# Shaping an antibody against a helical face of MoaD

The surface this antibody covers is mostly helical, with several glutamates, a couple of arginines and small nonpolar patches between them. It belongs to MoaD, a molybdopterin synthase subunit from Methanothrix, and the binder is an Fv, the paired heavy and light variable domains. All structures and binding effects here are inferred by computation, and none has been observed.

Target: MRVVVRSFARFREVVGEEAAFDLPEGSTLADLLEEVASAHPGLERVLSELEGAGGIGVTVLLNRRGADPSDLRRTVLEEGDEVAILPPFSGG

Starting binder: VH: QVQLQQSGPEVVKPGASVKMSCKASGYTFKYQRIHWVRQKPGQGLDWIGYIVLENGGTDYDEKFKGKATLTSDTSTSTAYMELSSLRSEDTAVYYCARGLGEGLKKSGLEYWGQGTLVTVSS VL: DIVMTQSPDSLAVSLGERVTMNCKSSQSLFFSLFNENVLAWYQQKPGQSPKLLIYWASTRASGVPDRFSGSGSGTDFTLTISSVQAEDVAVYYCQQSFDGYTFGGGTKLEIK

Predicted complex (target, then binder):
Amino acid sequence: MRVVVRSFARFREVVGEEAAFDLPEGSTLADLLEEVASAHPGLERVLSELEGAGGIGVTVLLNRRGADPSDLRRTVLEEGDEVAILPPFSGG
Amino acid sequence: QVQLQQSGPEVVKPGASVKMSCKASGYTFKYQRIHWVRQKPGQGLDWIGYIVLENGGTDYDEKFKGKATLTSDTSTSTAYMELSSLRSEDTAVYYCARGLGEGLKKSGLEYWGQGTLVTVSS
Amino acid sequence: DIVMTQSPDSLAVSLGERVTMNCKSSQSLFFSLFNENVLAWYQQKPGQSPKLLIYWASTRASGVPDRFSGSGSGTDFTLTISSVQAEDVAVYYCQQSFDGYTFGGGTKLEIK
Repeated sequence: MRVVVRSFARFREVVGEEAAFDLPEGSTLADLLEEVASAHPGLERVLSELEGAGGIGVTVLLNRRGADPSDLRRTVLEEGDEVAILPPFSGG
Repeated sequence: QVQLQQSGPEVVKPGASVKMSCKASGYTFKYQRIHWVRQKPGQGLDWIGYIVLENGGTDYDEKFKGKATLTSDTSTSTAYMELSSLRSEDTAVYYCARGLGEGLKKSGLEYWGQGTLVTVSS
Repeated sequence: DIVMTQSPDSLAVSLGERVTMNCKSSQSLFFSLFNENVLAWYQQKPGQSPKLLIYWASTRASGVPDRFSGSGSGTDFTLTISSVQAEDVAVYYCQQSFDGYTFGGGTKLEIK
């Protein structure tokens, strides 16, 4: 199955604005993030840096809806899904 | 069967460089992160860095930047580490290792090579 | 950089005893994106390569005997061997993978 990843802000500099990924059927959102980080090793350091600044370092949108980080391993992707990765929306 | 086969021992003089290899086999994932770890005689483990075999992307521990250079040859599934400006304190066993998946899950280093002994002797 | 401190440096116990050893990190190892404490434990027997025992603080690697268990969260972690066997003579290392992949200094286990 094919999914599209769109990246914003610091993630755009590491991953690029948009990329398509081919994943096995039944792949999860966690599997996709693993694939993106392997294709773009700089992503791991950005995630670590943002996590170290406190709280979750990334916002993930699946088809324009927020994905719960605790559910990444359970969130199954489908053909044509669009996944956005961007910095957390701060309240301030 | 996942295997990491490392090149044989090296004896070199201070100031020299050495390049060692780690050949991965039995692996079925699209990407492989090959980590490198130093162990000086009678001492603990020092993480050096990793390379993604398929695209050559790297990450280094800060203290090894400028000392270690990681490269890869995708056609042979082989990772290389070159150590430069060797000194006697660089005498160590150097391991390559990889994790279970492609690595972002941070599930530890499941598979280890046998180690390459580098001896820096005047 | 994250500093990993293991204690004790060494210990000697009798066969069948329960053993605990500690690993402390200079900052929390809880990686929120994956909801896991990213800490691993390794065993290195004399003359051998390290062997993964535990990952994500408490998950036993494949083929590791159930007498080995890991616990803890945040900055404080423990490896426990419920009944020490002769083949458990080794140095045990913890490793963080939150930022980089730093090892602790090790704990040497010996049999009296």

Binder residues carry H: or L: for the heavy or light chain and are numbered sequentially along each chain. Target residues have no prefix. Each step mutates the template, meaning the best design so far, and is judged against it.

## CDR-H2 and the end of a target helix

Step 1 is H:N55->P, replacing an asparagine that hydrogen bonds to the backbone of S38 and A39. Given this mutation, the variant is expected to fall short of the template in binding. Proline only grazes those residues, and the salt bridge from H:K30 to E35 disappears. The likely problem is that proline has no hydrogen bond donor to offer.

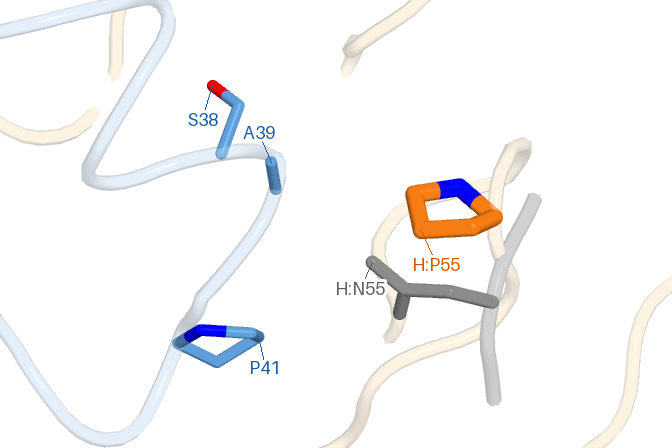
H:N55->P beside S38, A39 and P41, with the old side chain gray, the new one orange and target residues blue. Only one of the repeated predictions is pictured each time, with dashes for its possible hydrogen bonds; the text counts only contacts that most of the models share.

Step 2, H:Y50->L, removes a tyrosine that hydrogen bonds to E44. It would seem that this leaves predicted affinity higher. Leucine rests against P41, and a snug nonpolar contact with the proline ring is probably worth more than the lost bond. This variant becomes the template.

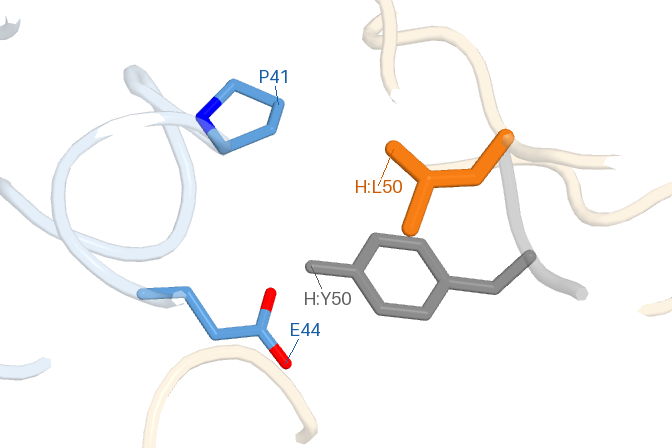
H:Y50->L with P41 and E44.

## The light-chain loops

Step 3 is L:F34->Y + L:N35->K in CDR-L1. The phenylalanine lies against A30 and R73, bonding to R73 through its own backbone, while the asparagine has no lasting contact. Carrying both mutations, the binder forms a weaker modelled interaction than the template. Tyrosine trades the old contacts for a hydrogen bond to E34, lysine finds no partner, and two CDR-H3 backbone bonds to E34 vanish. This step alone cannot say which mutation is responsible.

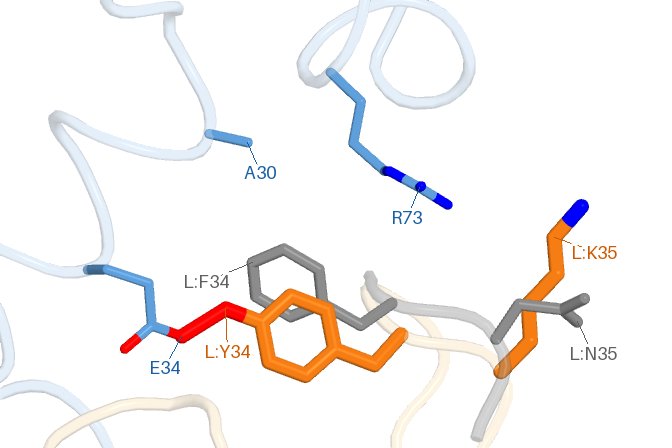
L:F34->Y + L:N35->K near A30, E34 and R73.

Step 4 is L:F34->Y + L:N35->K + L:F98->Y. The added site, in CDR-L3, touches S48, E51 and G52 and makes a backbone hydrogen bond to S48. This variant is also predicted to associate less readily than the template. L:Y98 gains a hydrogen bond to E51 and loses G52, and any benefit is apparently too small to offset the other pair.

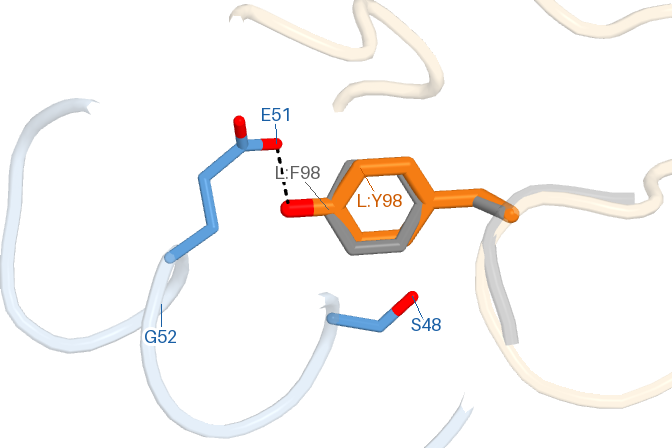
L:F98->Y with S48, E51 and G52.

Step 5 takes L:F34->Y alone, again replacing the ring beside A30 and R73. Introduced by itself, it leaves computed affinity about the same, so the template stays. The new bond to E34 seems to balance the contacts given up. That points to L:N35->K as the liability in steps 3 and 4, though with no steady contact at that position the reason is unclear.

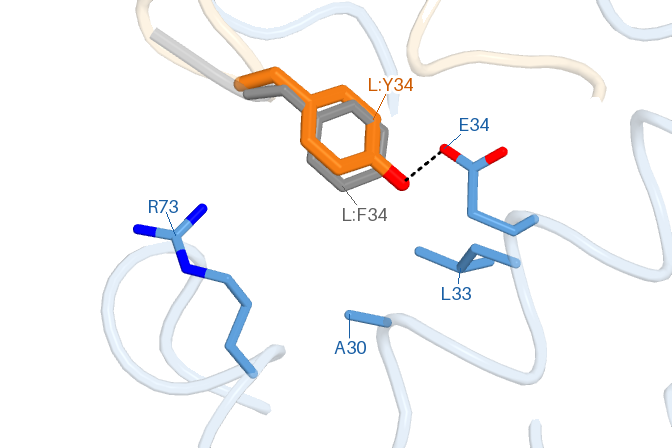
L:F34->Y among A30, L33, E34 and R73.

Step 6 is L:F98->L + L:G100->Y + L:Y101->R. The phenylalanine covers S48, E51 and G52, the glycine brushes R45, and the tyrosine hydrogen bonds to E44. The variant is expected to bind less well than the template. L:Y100 leans on R45 and L:R101 forms a salt bridge with E44, but L:L98 keeps only the backbone bond to S48. Losing the ring may cost more than the new contacts repay.

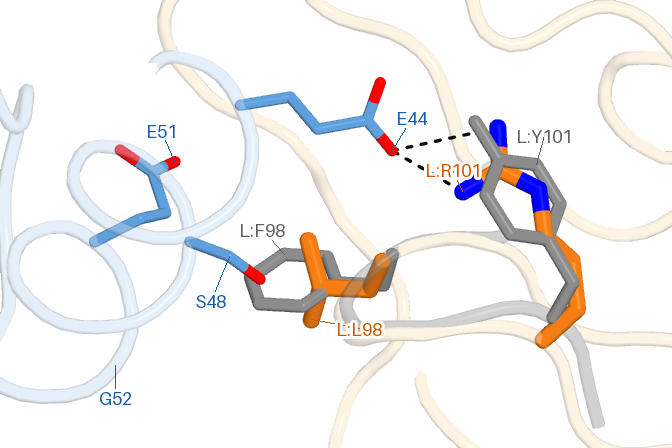
L:F98->L + L:Y101->R with E44, S48, E51 and G52.

Step 7, L:F98->S + L:G100->Y, changes the same phenylalanine and glycine while leaving L:Y101 in place. Predicted affinity again comes out lower. Serine hydrogen bonds to S48 but covers neither E51 nor G52, and tyrosine meets R45. Both steps remove the ring at L:98 and replace a flexible glycine, so either change could be the cause.

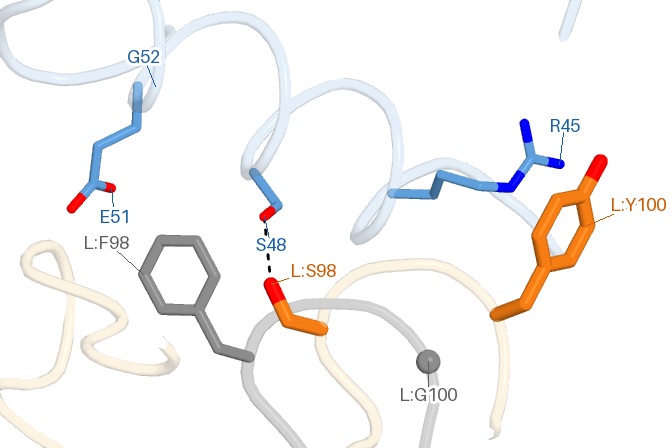
L:F98->S + L:G100->Y with R45, S48, E51 and G52.

## Across both chains, from E34 to E51

Step 8 is H:L104->S + L:F98->Y + L:D99->R. The CDR-H3 leucine sits on L33, A37 and L47, with a backbone bond to E34. L:F98 covers S48, E51 and G52, and the aspartate touches S48 and pairs with R45. Carrying these mutations, the binder forms a stronger modelled interaction, and it becomes the template.

The pose shifts. H:S104 hydrogen bonds to S38 and the backbone of E34, and L:Y98 bonds to E51. L:R99 stretches along R45, S48 and E49 and bonds to the backbone of S48. Its reach and positive charge plausibly suit this largely acidic stretch, but the gain belongs to the three together.

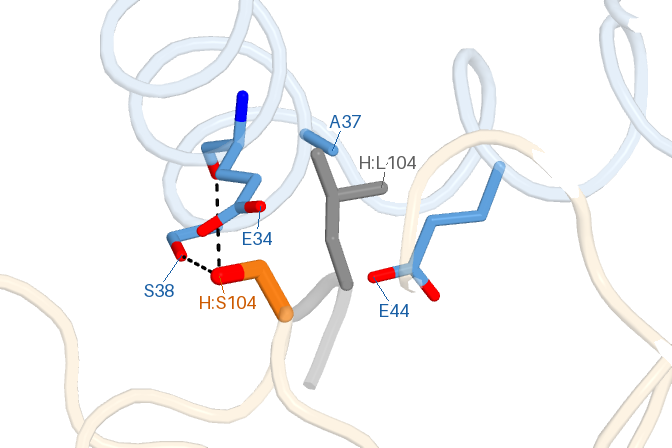
H:L104->S with E34, A37, S38 and E44, the old binder laid onto the new pose.

Step 9 is H:T58->L + L:F34->Y. The CDR-H2 threonine barely reaches P41, and in the shifted pose the phenylalanine lies against E34 and E44. The variant is predicted to associate more readily, and both mutations are carried forward. L:Y34 keeps those contacts and adds a hydrogen bond to E44, as does H:S104 in place of its earlier bonds. H:L58 only skims P41 and G42. The tyrosine, neutral in step 5, may help now that its surroundings have changed, though it is not isolated here.

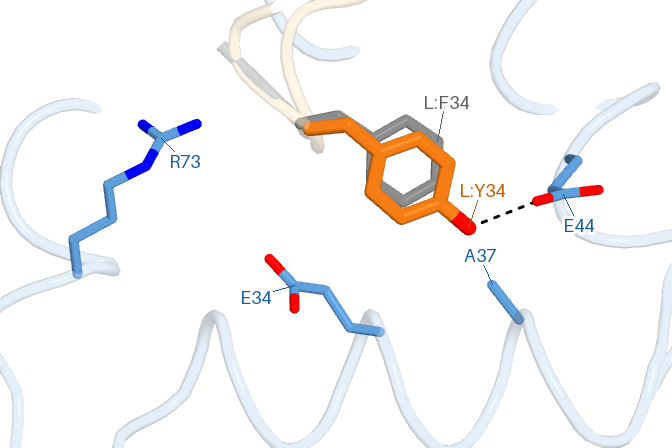
L:F34->Y among E34, A37, E44 and R73.

Step 10 is H:L58->T + L:Y34->F + L:R99->S. It reverses step 9, at the marginal P41 contact and the bond to E44, and replaces the arginine spanning R45, S48 and E49. Together these severely compromise computed affinity. Threonine remains peripheral, phenylalanine touches only E34, and serine hardly reaches R45 or S48. The two light-chain losses are the likeliest explanation.

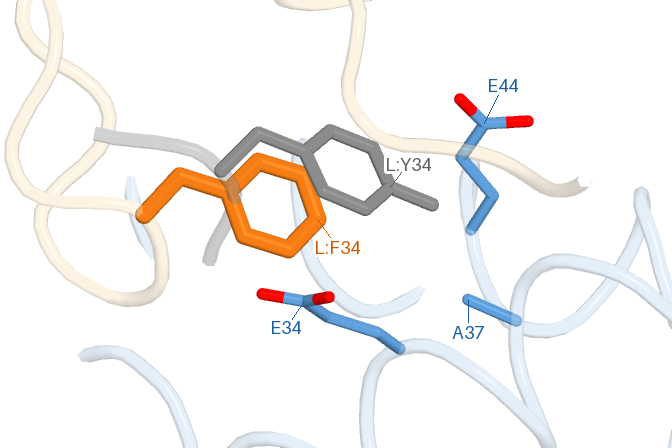
L:Y34->F with E34, A37 and E44.

## CDR-H1, CDR-L1 and their neighbours

Step 11 is H:R33->M + H:D59->S. The arginine forms a salt bridge with E44, bonds to the backbone of A37 and touches P41, while the aspartate pairs with R45. Given these mutations, the variant is expected to fall far short of the template. Methionine ends up faintly touching E25 and G26, and serine V76, away from their former partners. The two charge pairs probably help hold the binder in position.

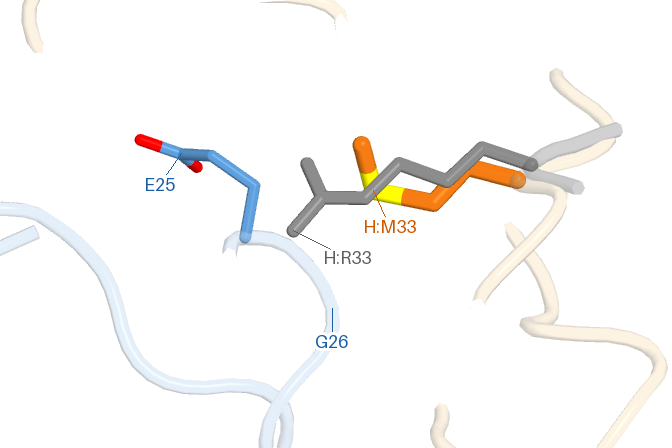
H:R33->M with E25 and G26, the old binder laid onto the new pose.

Step 12 is H:S104->N + L:L33->N + L:G100->W. The serine bonds to E44 and the glycine brushes R45. The leucine nestles against the target's L33, E34 and I56, with a backbone bond to R73. This combination leaves predicted affinity much lower. Tryptophan lies on R45, but both asparagines make only faint contact. A polar amide probably suits the leucine's nonpolar patch poorly, and the lost E44 bond may add to the cost.

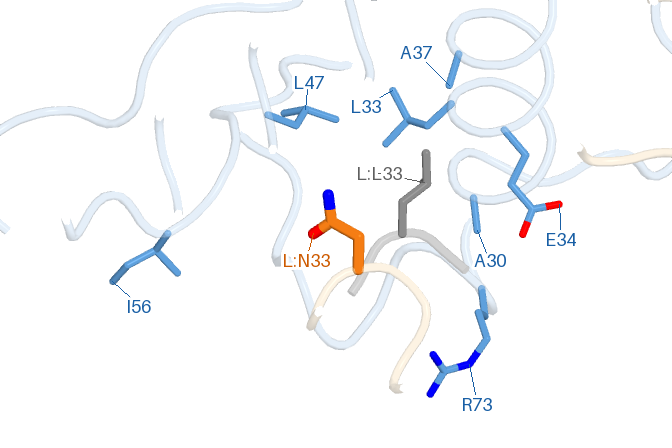
L:L33->N with L33, E34, L47, I56 and R73.

Step 13 is H:R33->T + H:D59->Y + H:G103->H, changing the partners of E44 and R45 along with a CDR-H3 glycine that grazes S38. The modelled interaction is weaker than the template's. Tyrosine lies against R45 and histidine against E34 and E35, while threonine scarcely meets S38. The added packing apparently cannot replace the two salt bridges.

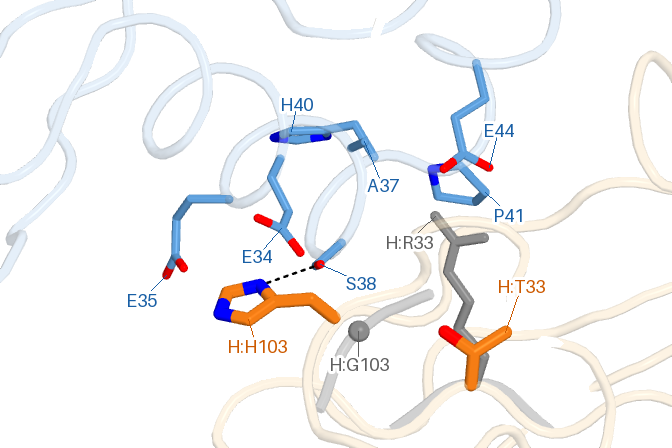
H:R33->T + H:G103->H near E34, E35, S38 and E44.

Step 14 is H:Y31->W + L:S32->T + L:L33->E. The tyrosine rests on S38 and A39, the serine bonds to E51 and R73 and touches I56, and the leucine covers L33, E34 and I56. The variant is predicted to associate far less readily. Tryptophan adds a bond to E35, and threonine keeps E51 but loses R73 and I56. Glutamate gives up the leucine's packing and puts a negative charge beside E34, making it the chief suspect.

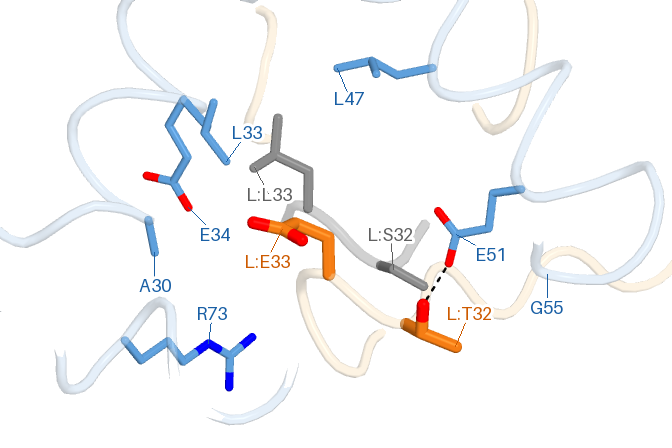
L:L33->E + L:S32->T with L33, E34, E51 and R73.

## Around P41

Step 15, H:L50->I, replaces the leucine resting on P41. Computed affinity is roughly conserved, and the template stays. Isoleucine makes the same contact, suggesting that either branched hydrocarbon fits.

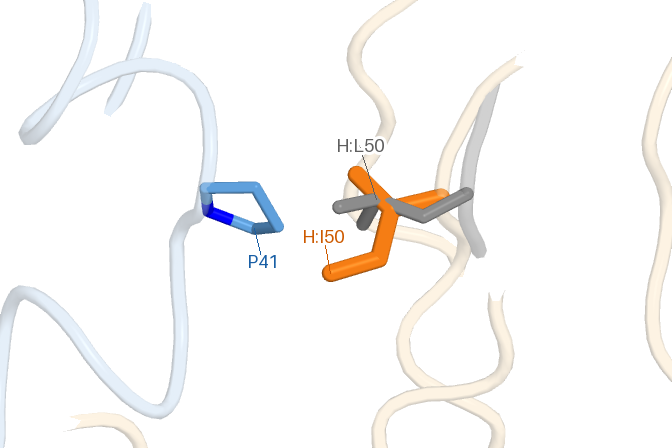
H:L50->I with P41.

Step 16 is H:L58->F, where leucine skims P41 and G42. This variant is expected to bind about as well as the template, which is kept. Phenylalanine is just as peripheral, so the extra bulk seems to find nothing to grip.

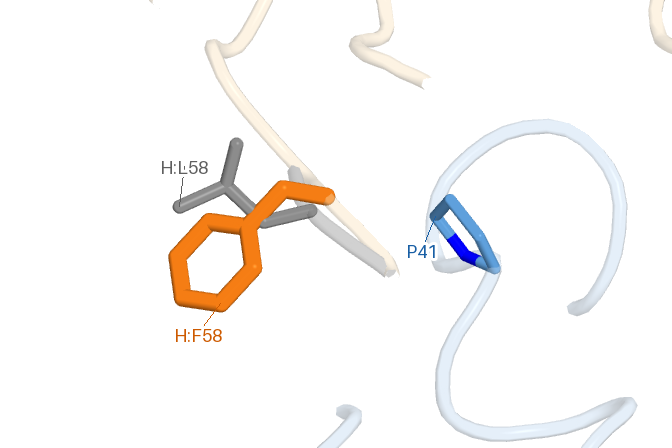
H:L58->F with P41.

Step 17, H:L50->N, returns to the leucine on P41. Predicted affinity is much lower. Asparagine still touches the proline, so lost contact does not explain the drop. More likely, a polar amide pays to shed its water against a ring that offers no hydrogen bond in return.

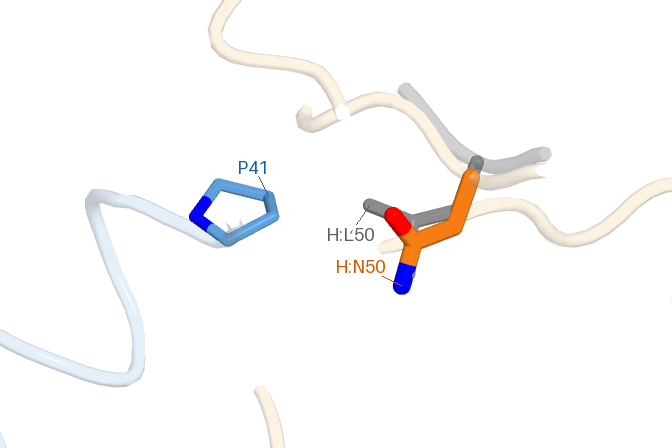
H:L50->N with P41.

## The light chain along E44 to E51

Step 18 is L:Y34->F + L:Y98->F + L:R99->N. The tyrosines bond to E44 and E51 respectively, and the arginine spans R45, S48 and E49. Carrying these mutations, the binder forms a far weaker modelled interaction. Both hydroxyl bonds are gone, and asparagine bonds to R45 and touches S48 without reaching E49. As in step 10, losing L:Y34 and L:R99 together appears costly, though their shares cannot be separated.

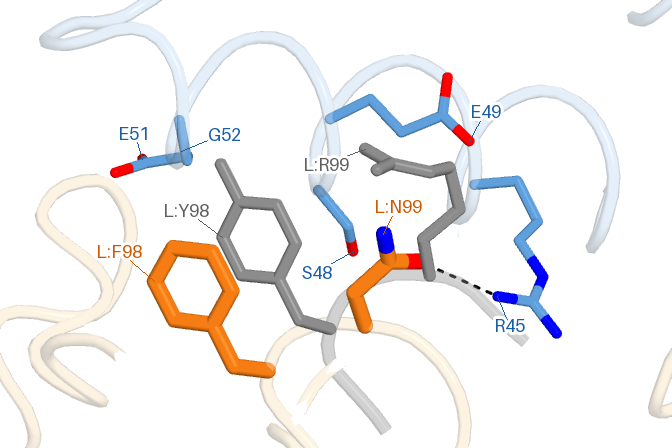
L:R99->N + L:Y98->F with R45, S48, E49, E51 and G52.

## What this surface wants

The best design overall comes from step 9 and carries H:Y50->L + H:T58->L + H:L104->S + L:F34->Y + L:F98->Y + L:D99->R. It is predicted to bind far better than the starting antibody, with a confidently modelled interface.

Final binder: VH: QVQLQQSGPEVVKPGASVKMSCKASGYTFKYQRIHWVRQKPGQGLDWIGLIVLENGGLDYDEKFKGKATLTSDTSTSTAYMELSSLRSEDTAVYYCARGLGEGSKKSGLEYWGQGTLVTVSS VL: DIVMTQSPDSLAVSLGERVTMNCKSSQSLFFSLYNENVLAWYQQKPGQSPKLLIYWASTRASGVPDRFSGSGSGTDFTLTISSVQAEDVAVYYCQQSYRGYTFGGGTKLEIK

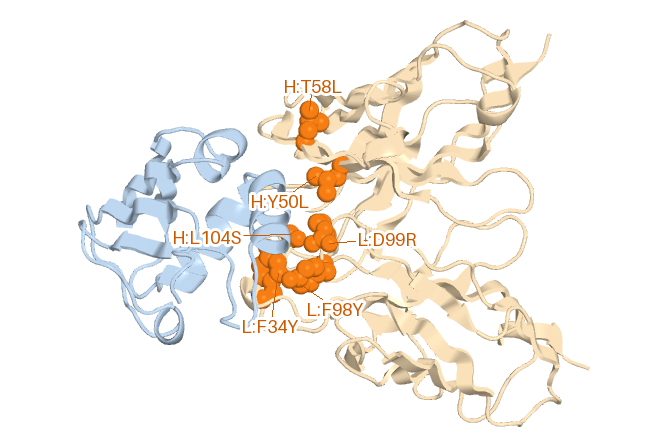
The whole final complex, with the target pale blue, the binder pale orange and side chains that differ from the start as orange spheres.

The predictions favor surrounding E44 with positive charges and hydrogen bond donors: H:R33, H:K106, H:S104 and L:Y34. Further charge pairs join H:D59 to R45, H:K30 to E35 and H:K105 to E34. Along S48 to E51, they favor a long arginine at L:99, with L:Y98 and L:S32 bonding to E51. Most of this evidence comes from combined mutations.

The clearest single-position preferences are leucine or isoleucine at H:50, against P41, and asparagine over proline at H:55. The patch formed by L33 and I56 also appears to want a nonpolar partner at L:33, while H:58 accepts leucine or phenylalanine alike.

The predictions disfavor a polar amide at H:50, polar or acidic residues at L:33, lysine at L:35, and giving up the H:R33 and H:D59 salt bridges. Variants that lose the ring at L:98 or put a large aromatic at L:100 also fare worse, though neither change is tested alone.